Q: The target is an ABM domain-containing protein, with this sequence: MVDIGGVRLSGRMICATKAEADAVRQHLDAHIERTRAEPGCLLFEITPLGGGHAWSVEELWTDAPTFREHQRRAADSAWGRATAGIERRYRVEGLTPED

The starting nanobody, numbered sequentially along its chain, is: QLQLVESGGGLVQPGGSLRLSCEASGFTFELSNMYWYRQAPGKQRELVAFISSEGKTKYADSVKGRFTISRDNAKNTVYLQMNSLRPEDTAIYYCVTLYYIDDDAEDYWGKGTPVTVSS

Structure prediction before any mutation:
């Protein structure tokens, strides 16, 4: 059990095609701007890696409810629709088994 | 070459204080987000404290009000001031940052500094 009282997500988005990478580039700035304005967002950084087809992701949220609301909103957004098929290799810390 | 070197751990009585330091090199420290983790024997690692590059902080509920994270960008150092220490704070404390290399992004962990709180 993680005793942070918040949720940390870290990892990578890994695009398999140029079309996927272009979708990230097209929607990233708006996604970052909106996410950083959301309640409970303490850190939200998505940074391009070398080679132009992968991005690192680092997030910190106040608690599980704010993290889950972000995931719901992001999935329903233009960002979520455009990037839904992109491979994500994330670690998530701070969620209990009921989360 | 990236390095995170923790120091300041030791043996202390319950109610006592310790100040941990983590000296960083090999990356742009002032742009980094820094974490303190701890791991007690037989337990999973846990995130204890966080400080962003901009100075925003977050603490585990178990240490809130007793521990303070801070950073000194001129010295490339992050600190953890630990007050009102309890036996359950006994653990190895690690300084951690997300580091990017090539097409990978992974947490880089220092070697750790042991803290023992016992009467």
């Amino acid at each position: 059990m993680v005793d942070i009282g918040g949720v940390r997500l870290s990892g990578r988005m890994i695009c398999a095609t140029k079309a996927e990478a272009d979708a990230v580039r097209q929607h990233l700035d708006a996604h970052i701007e909106r996410t950083r304005a959301e309640p409970g967002c303490l850190l939200f950084e998505i940074t391009p890696l070398g080679g132009g087809h992968a991005w690192s992701v680092e997030e910190l949220w106040t608690d599980a409810p704010t993290f889950r609301e972000h995931q719901r909103r992001a999935a329903d957004s233009a960002w979520g629709r455009a990037t839904a098929g992109i491979e994500r290799r994330y670690r998530v810390e701070g969620l209990t088994p009921e989360d | 070459q990236l390095q995170l070197v923790e120091s300041g751990g030791g043996l202390v009585q319950p109610g006592g204080s310790l100040r941990l330091s983590c000296e960083a090199s090999g990356f742009t420290f002032e742009l980094s987000n820094m974490y303190w983790y701890r791991q007690a024997p037989g337990k999973q690692r846990e995130l204890v404290a966080f400080i962003s590059s901009e100075g925003k902080t977050k603490y585990a509920d178990s240490v809130k009000g007793r521990f303070t994270i801070s950073r000194d960008n001129a010295k490339n150092t992050v600190y953890l001031q630990m007050n009102s220490l309890r036996p359950e704070d006994t653990a190895i404390y690690y300084c951690v940052t997300l580091y990017y290399i090539d097409d990978d992004a992974e947490d880089y962990w220092g070697k750790g500094t042991p803290v023992t709180v016992s009467s």

All structures and binding outcomes here are computed, not measured.

In what direction, if any, would Y35->E in CDR1 move binding?

A: Sharply downward, by prediction. Y35 lies against the target's R8 and E58 and hydrogen-bonds to both, while the mutant has no reliable binding pose. Glutamate could suit the arginine, but it lacks the ring and probably repels E58.

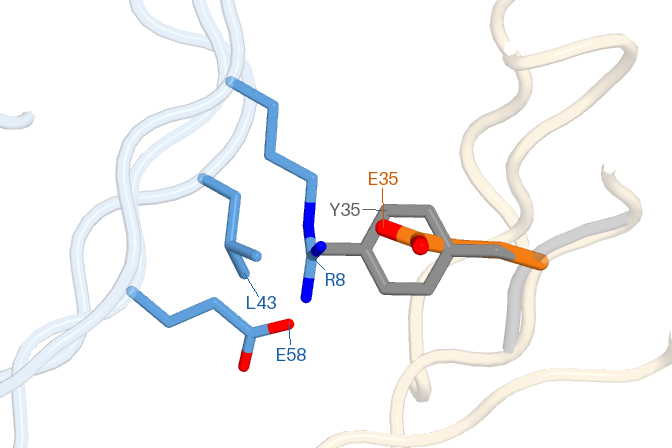
Y35->E on the earlier pose, with the old side chain gray, the new one orange, and target R8, L43 and E58 blue. Each close-up shows one of several predicted models, with close polar atoms joined by dashes; the text goes by what most predictions agree on, which may be fewer bonds.

Q: Predict how I101->T in CDR3 shifts affinity.

A: Upward; affinity is expected to rise, and this becomes the working design. Isoleucine has no steady target contact, and threonine only grazes the target's L49 and G50. However, the binder's neighboring D102 now rests on target G50 and forms a backbone hydrogen bond with G51, so the smaller, more polar residue may help the loop settle. Binder D61 also comes near the like-charged target D3.

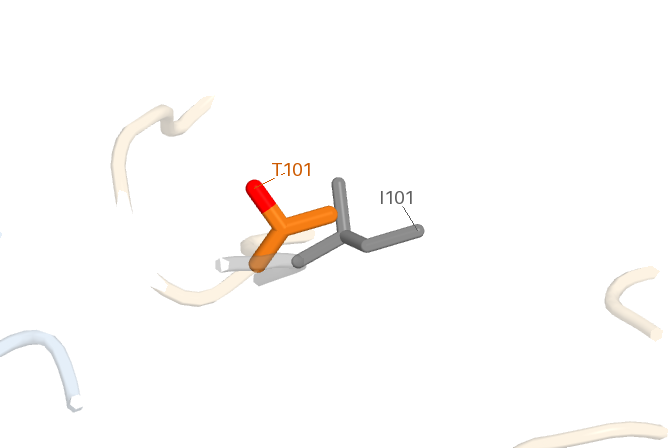
I101->T, with no target residue near enough to draw.

Q: Does the Y35->H mutant bind less or more avidly than the working design?

A: Far less avidly, the prediction says, with no dependable pose. Histidine keeps a ring and can hydrogen-bond, but it is probably too short to bridge the target's R8 and E58 as tyrosine does.

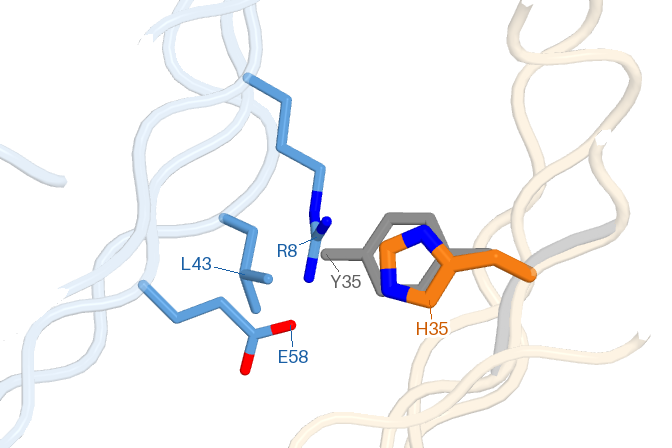
Y35->H on the earlier pose, beside target R8, L43 and E58.

Q: Which way, if any, would E30->S in CDR1 move binding?

A: Neither way; predicted binding stays about the same, and the swap is not kept. Neither side chain makes lasting contact with the target. Binder D61 is no longer close to target D3, but separating those negative charges brings no evident benefit.

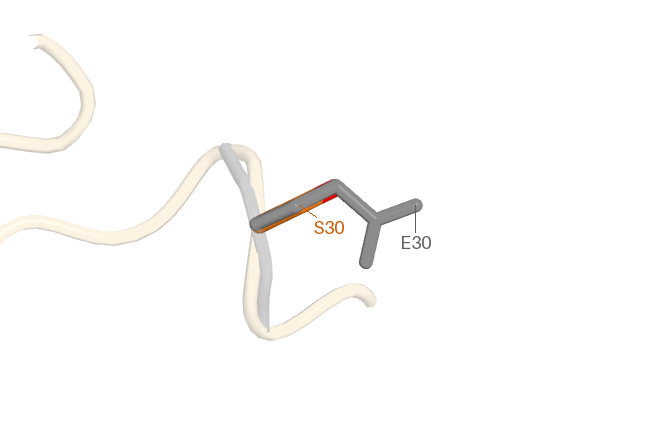
E30->S, with no target residue within drawing range.

Q: What shift in affinity do you expect from D102->H in CDR3?

A: A steep predicted drop. D102 sits against the target's G50 and pairs backbones with G51, whereas the mutant cannot be placed with confidence. Histidine has the same backbone groups, so its bulk or the lost charge may disturb the loop shape that presents them.

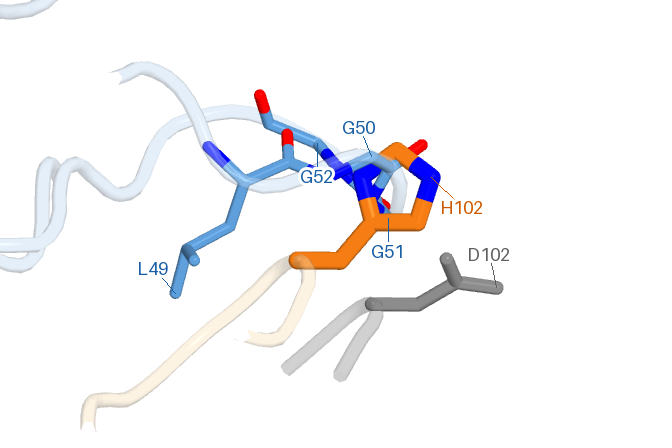
D102->H on the earlier pose, beside target L49, G50, G51 and G52.

Q: Is binding less or more avid with E106->G in CDR3?

A: Much less avid, as modelled, and no convincing pose emerges. E106 has no steady target contact in the working design, so contacts do not explain this. Glycine may make the loop too flexible.

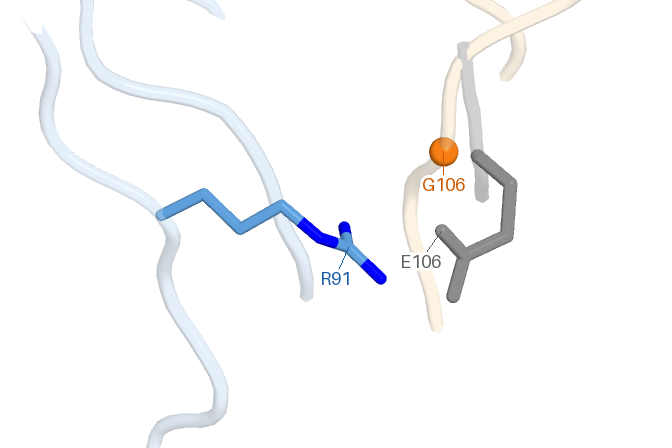
E106->G on the earlier pose, beside target R91.

Q: In what direction would D104->Q in CDR3 take binding?

A: Far downward, in the prediction. D104 presses against the target's R12 and forms a salt bridge with it; the mutant has no trustworthy pose. Glutamine can hydrogen-bond but is longer and neutral, which suggests that R12 needs a negative partner.

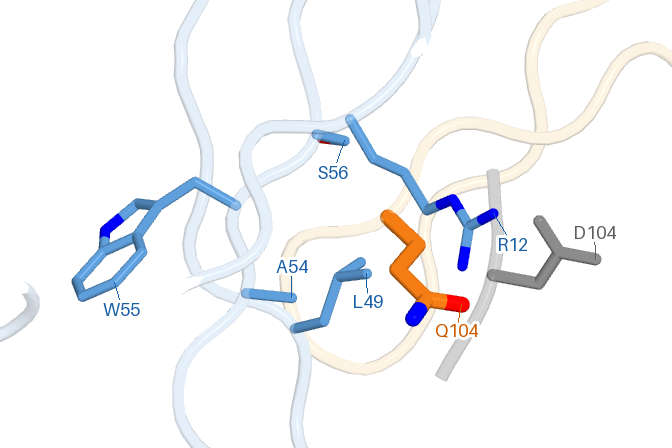
D104->Q on the earlier pose, beside target R12, L49 and S56.

Q: Predict the effect of N33->S in CDR1 on affinity.

A: Affinity is expected to fall heavily. N33 touches the target's L43 and hydrogen-bonds to E45 and E58. With serine, the binder's placement is uncertain, perhaps because a short hydroxyl side chain cannot serve both acids as the amide does.

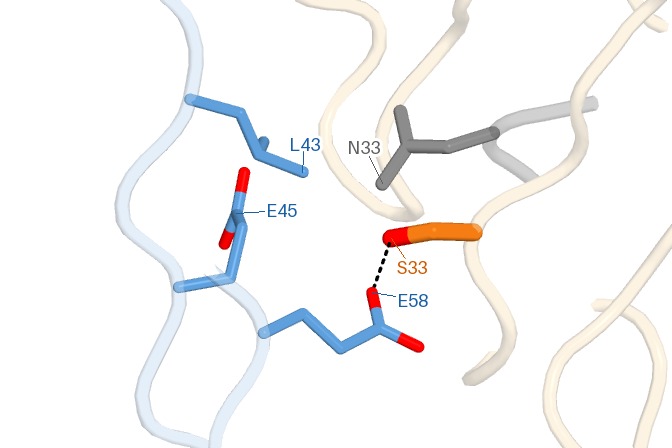
N33->S, with target L43, E45 and E58.

Q: Does D107->N in CDR3 make the binder less or more avid?

A: Far less avid, by computation, without a reliable pose. D107 forms a salt bridge with the target's R8, although it also sits near the target's negative E93. Asparagine is similar in shape but uncharged, so the attraction seems to matter more than the repulsion.

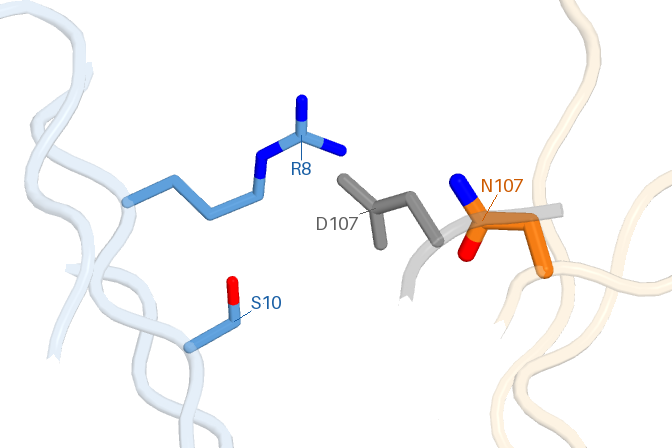
D107->N, with target R8 and S10.

Q: Where would K56->G in CDR2 move binding, if anywhere?

A: Predicted binding moves a long way down. K56 lies along the target's L42 and hydrogen-bonds to its backbone, while glycine keeps no steady contact. Lysine's long stem and terminal amine probably supply the reach needed here.

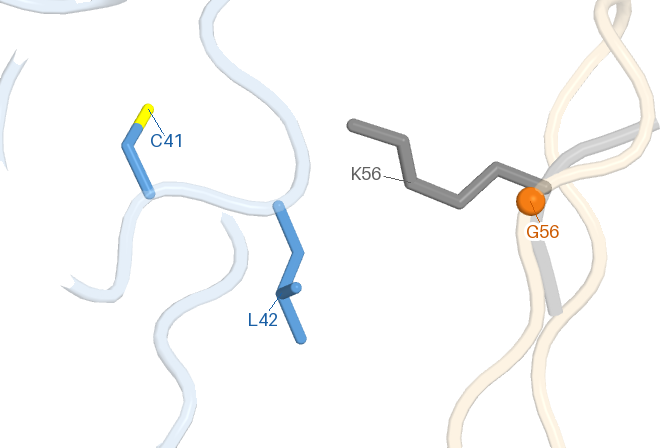
K56->G, with target C41 and L42.

Q: Which way do you predict Y100->L in CDR3 shifts affinity?

A: Upward; computed affinity rises, and the swap joins I101->T in the working design. Tyrosine rests on the target's T47 and L49. Leucine keeps both contacts and adds target S56, suggesting that a smaller side chain fits this patch more closely than the broad ring.

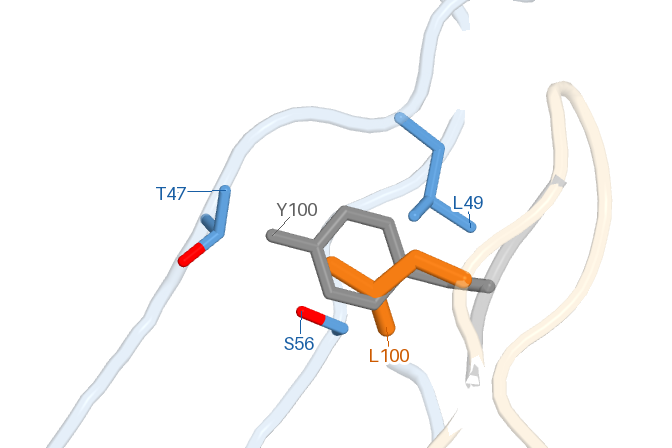
Y100->L, with target T47, L49 and S56.

Q: Does the D107->S mutant bind less or more avidly than this working design?

A: Much less avidly, according to the prediction. The salt bridge to the target's R8 is gone, and the binder takes a different pose, with serine against target P97. As with asparagine, losing the negative charge appears to remove an anchor.

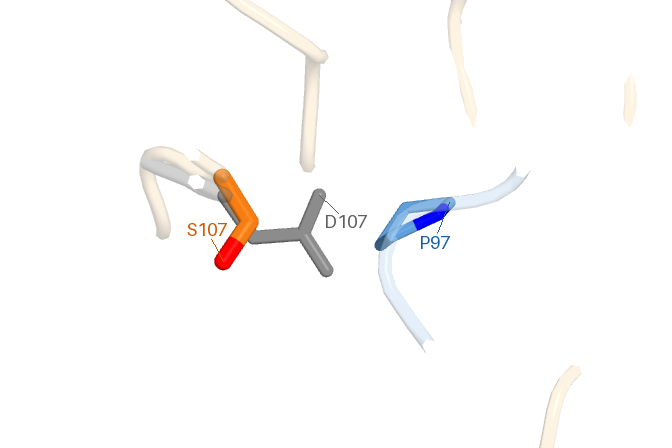
D107->S near target P97, with the old binder laid onto the new pose.

Q: In what direction, if any, would L100->Q move binding?

A: No real direction; modelled binding holds about level, and leucine stays. Glutamine loses contact with the target's T47, keeps L49 and S56, and adds a hydrogen bond to S56. That looks like an even trade, so size and fit may matter more here than hydrophobicity.

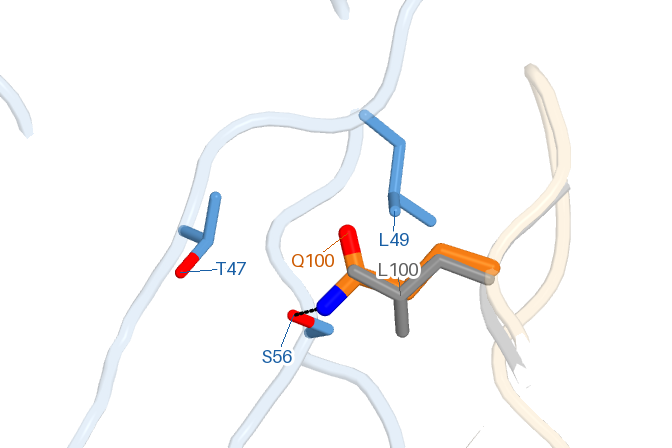
L100->Q, with target T47, L49 and S56.

Q: Predict the shift in affinity for L98->I in CDR3.

A: Downward; a large loss is expected. L98 leans on the target's E58, and the mutant finds no convincing pose. Isoleucine is just as large and nonpolar but branches closer to the backbone, which points to a problem of shape.

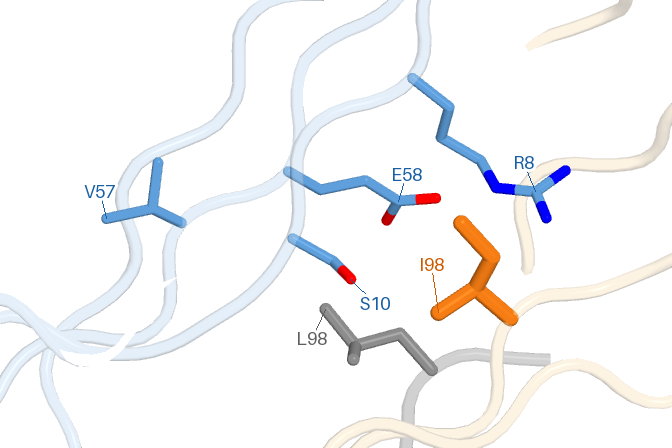
L98->I, with target R8, S10, V57 and E58.

Q: Is the Y35->G mutant less or more avid than the working design?

A: Far less avid, as predicted from a complex with no dependable pose. Glycine offers neither a ring nor a hydroxyl to the target's R8 and E58. Together with glutamate and histidine, it suggests that this site needs tyrosine's combination of reach, flat surface and hydrogen bonding.

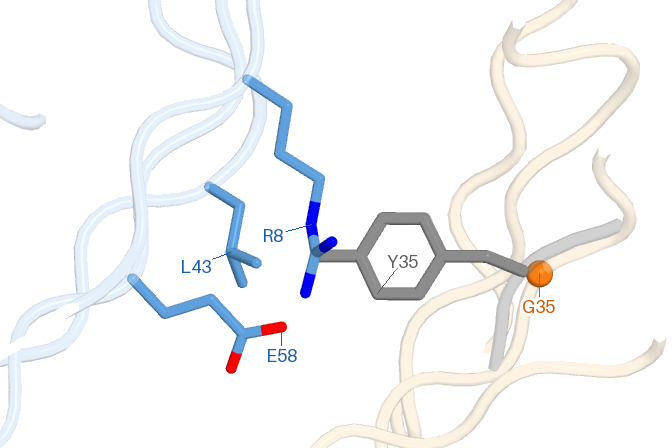
Y35->G on the earlier pose, beside target R8, L43 and E58.

Q: Which way would L98->Q move binding?

A: Downward in the prediction, though less severely than isoleucine. Glutamine keeps leucine's contact with the target's E58 and adds a hydrogen bond to the backbone of target V57. Like leucine, it is unbranched near the backbone and may therefore fit, but the new bond may not repay the cost of taking an amide out of water.

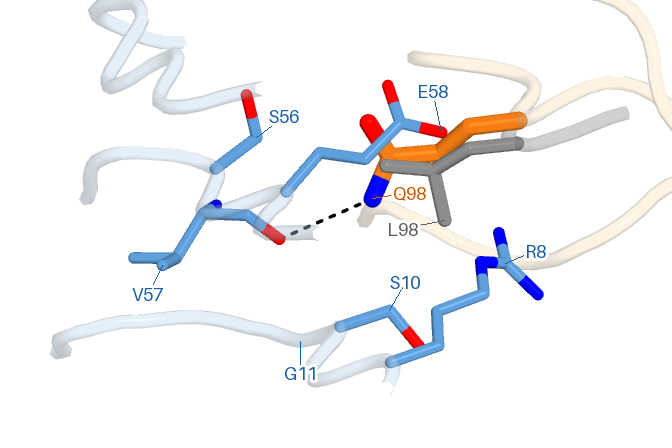
L98->Q, with target S10, S56, V57 and E58.

Q: How do you expect K58->T in CDR2 to shift affinity?

A: Computed affinity drops sharply. K58 lies against the target's L42 and L60 and hydrogen-bonds to the backbone of G5. With threonine the pose shifts, and this residue instead touches target L43 and hydrogen-bonds to E45. Binder N33 loses those same contacts, and binder Y35 stops leaning on target R8. New contacts from binder Y35, Q44 and L47 to target L43, G5 and L60, respectively, apparently fail to compensate.

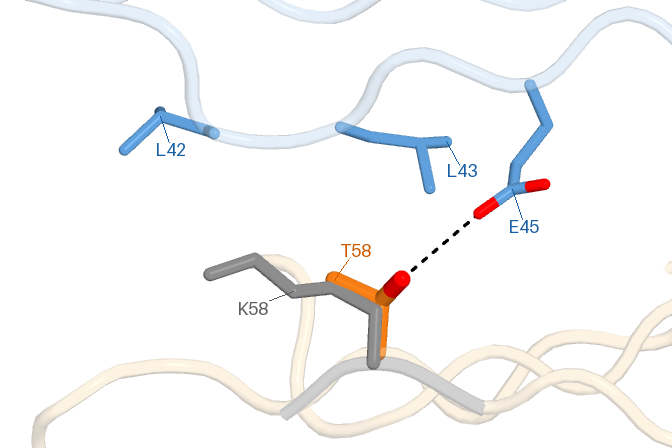
K58->T near target L42, L43 and E45, with the old binder laid onto the new pose.

Q: Does the K58->A mutant bind less or more avidly than the working design?

A: More avidly, by prediction, and the swap is kept. Alanine gives up lysine's contacts and nestles against the target's I4, while binder L98 gains contact with target S10. A methyl group plausibly suits the nonpolar I4. Simply shortening lysine or removing its charge cannot be the whole reason, since threonine does both; its branch or hydroxyl may be what sets it apart.

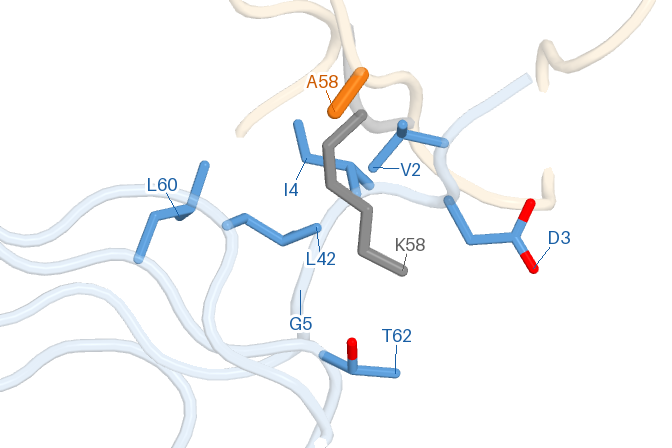
K58->A, with target I4, G5, L42 and L60.

Q: Which design ranks best overall?

A: The one carrying I101->T, Y100->L and K58->A. It is predicted to bind far better than the start, with a confidently modelled interface. Its sequence is: QLQLVESGGGLVQPGGSLRLSCEASGFTFELSNMYWYRQAPGKQRELVAFISSEGKTAYADSVKGRFTISRDNAKNTVYLQMNSLRPEDTAIYYCVTLYLTDDDAEDYWGKGTPVTVSS

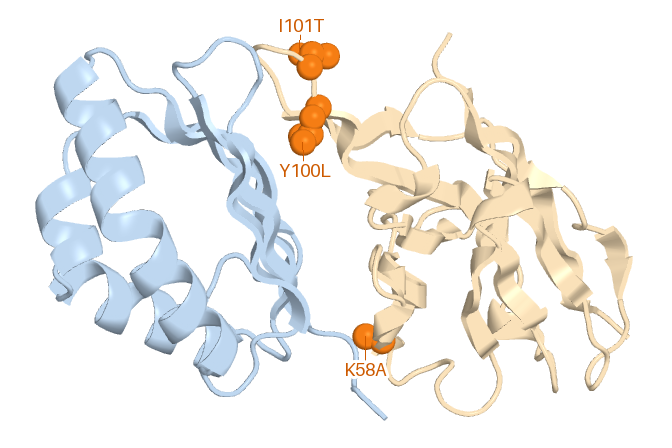
The whole final complex, with the target pale blue, the binder pale orange, and the side chains that differ from the start as orange spheres.

Q: What does this target want from a binder?

A: The predictions favor well-matched polar partners for the charged residues on its strands. On the binder, that means N33 for target E45 and E58, Y35 for target R8 and E58, and the negative D104 and D107 for target R12 and R8, respectively. Binder Y37 also hydrogen-bonds to target R8 and E93, though no mutant tests it.

Around these, they favor close fit: leucine at binder position 98 against target S10 and E58, leucine or glutamine at 100 over target L49 and S56, alanine at 58 beside target I4, and lysine at 56 reaching target L42. The binder's untested L47 and F50 add nonpolar contact, the first with target I4 and the second with L43 and L60.

They also favor residues that may shape CDR3: threonine at 101, aspartate at 102 beside target G50 and G51, and glutamate at 106, which forms a salt bridge with target R91 in the final design.

The predictions argue against neutralizing the binder's D104 or D107, shortening N33 or Y35, and placing glycine at 56 or 106 or histidine at 102. At 58 and 98, they disfavor threonine and isoleucine respectively, both of which branch next to the backbone.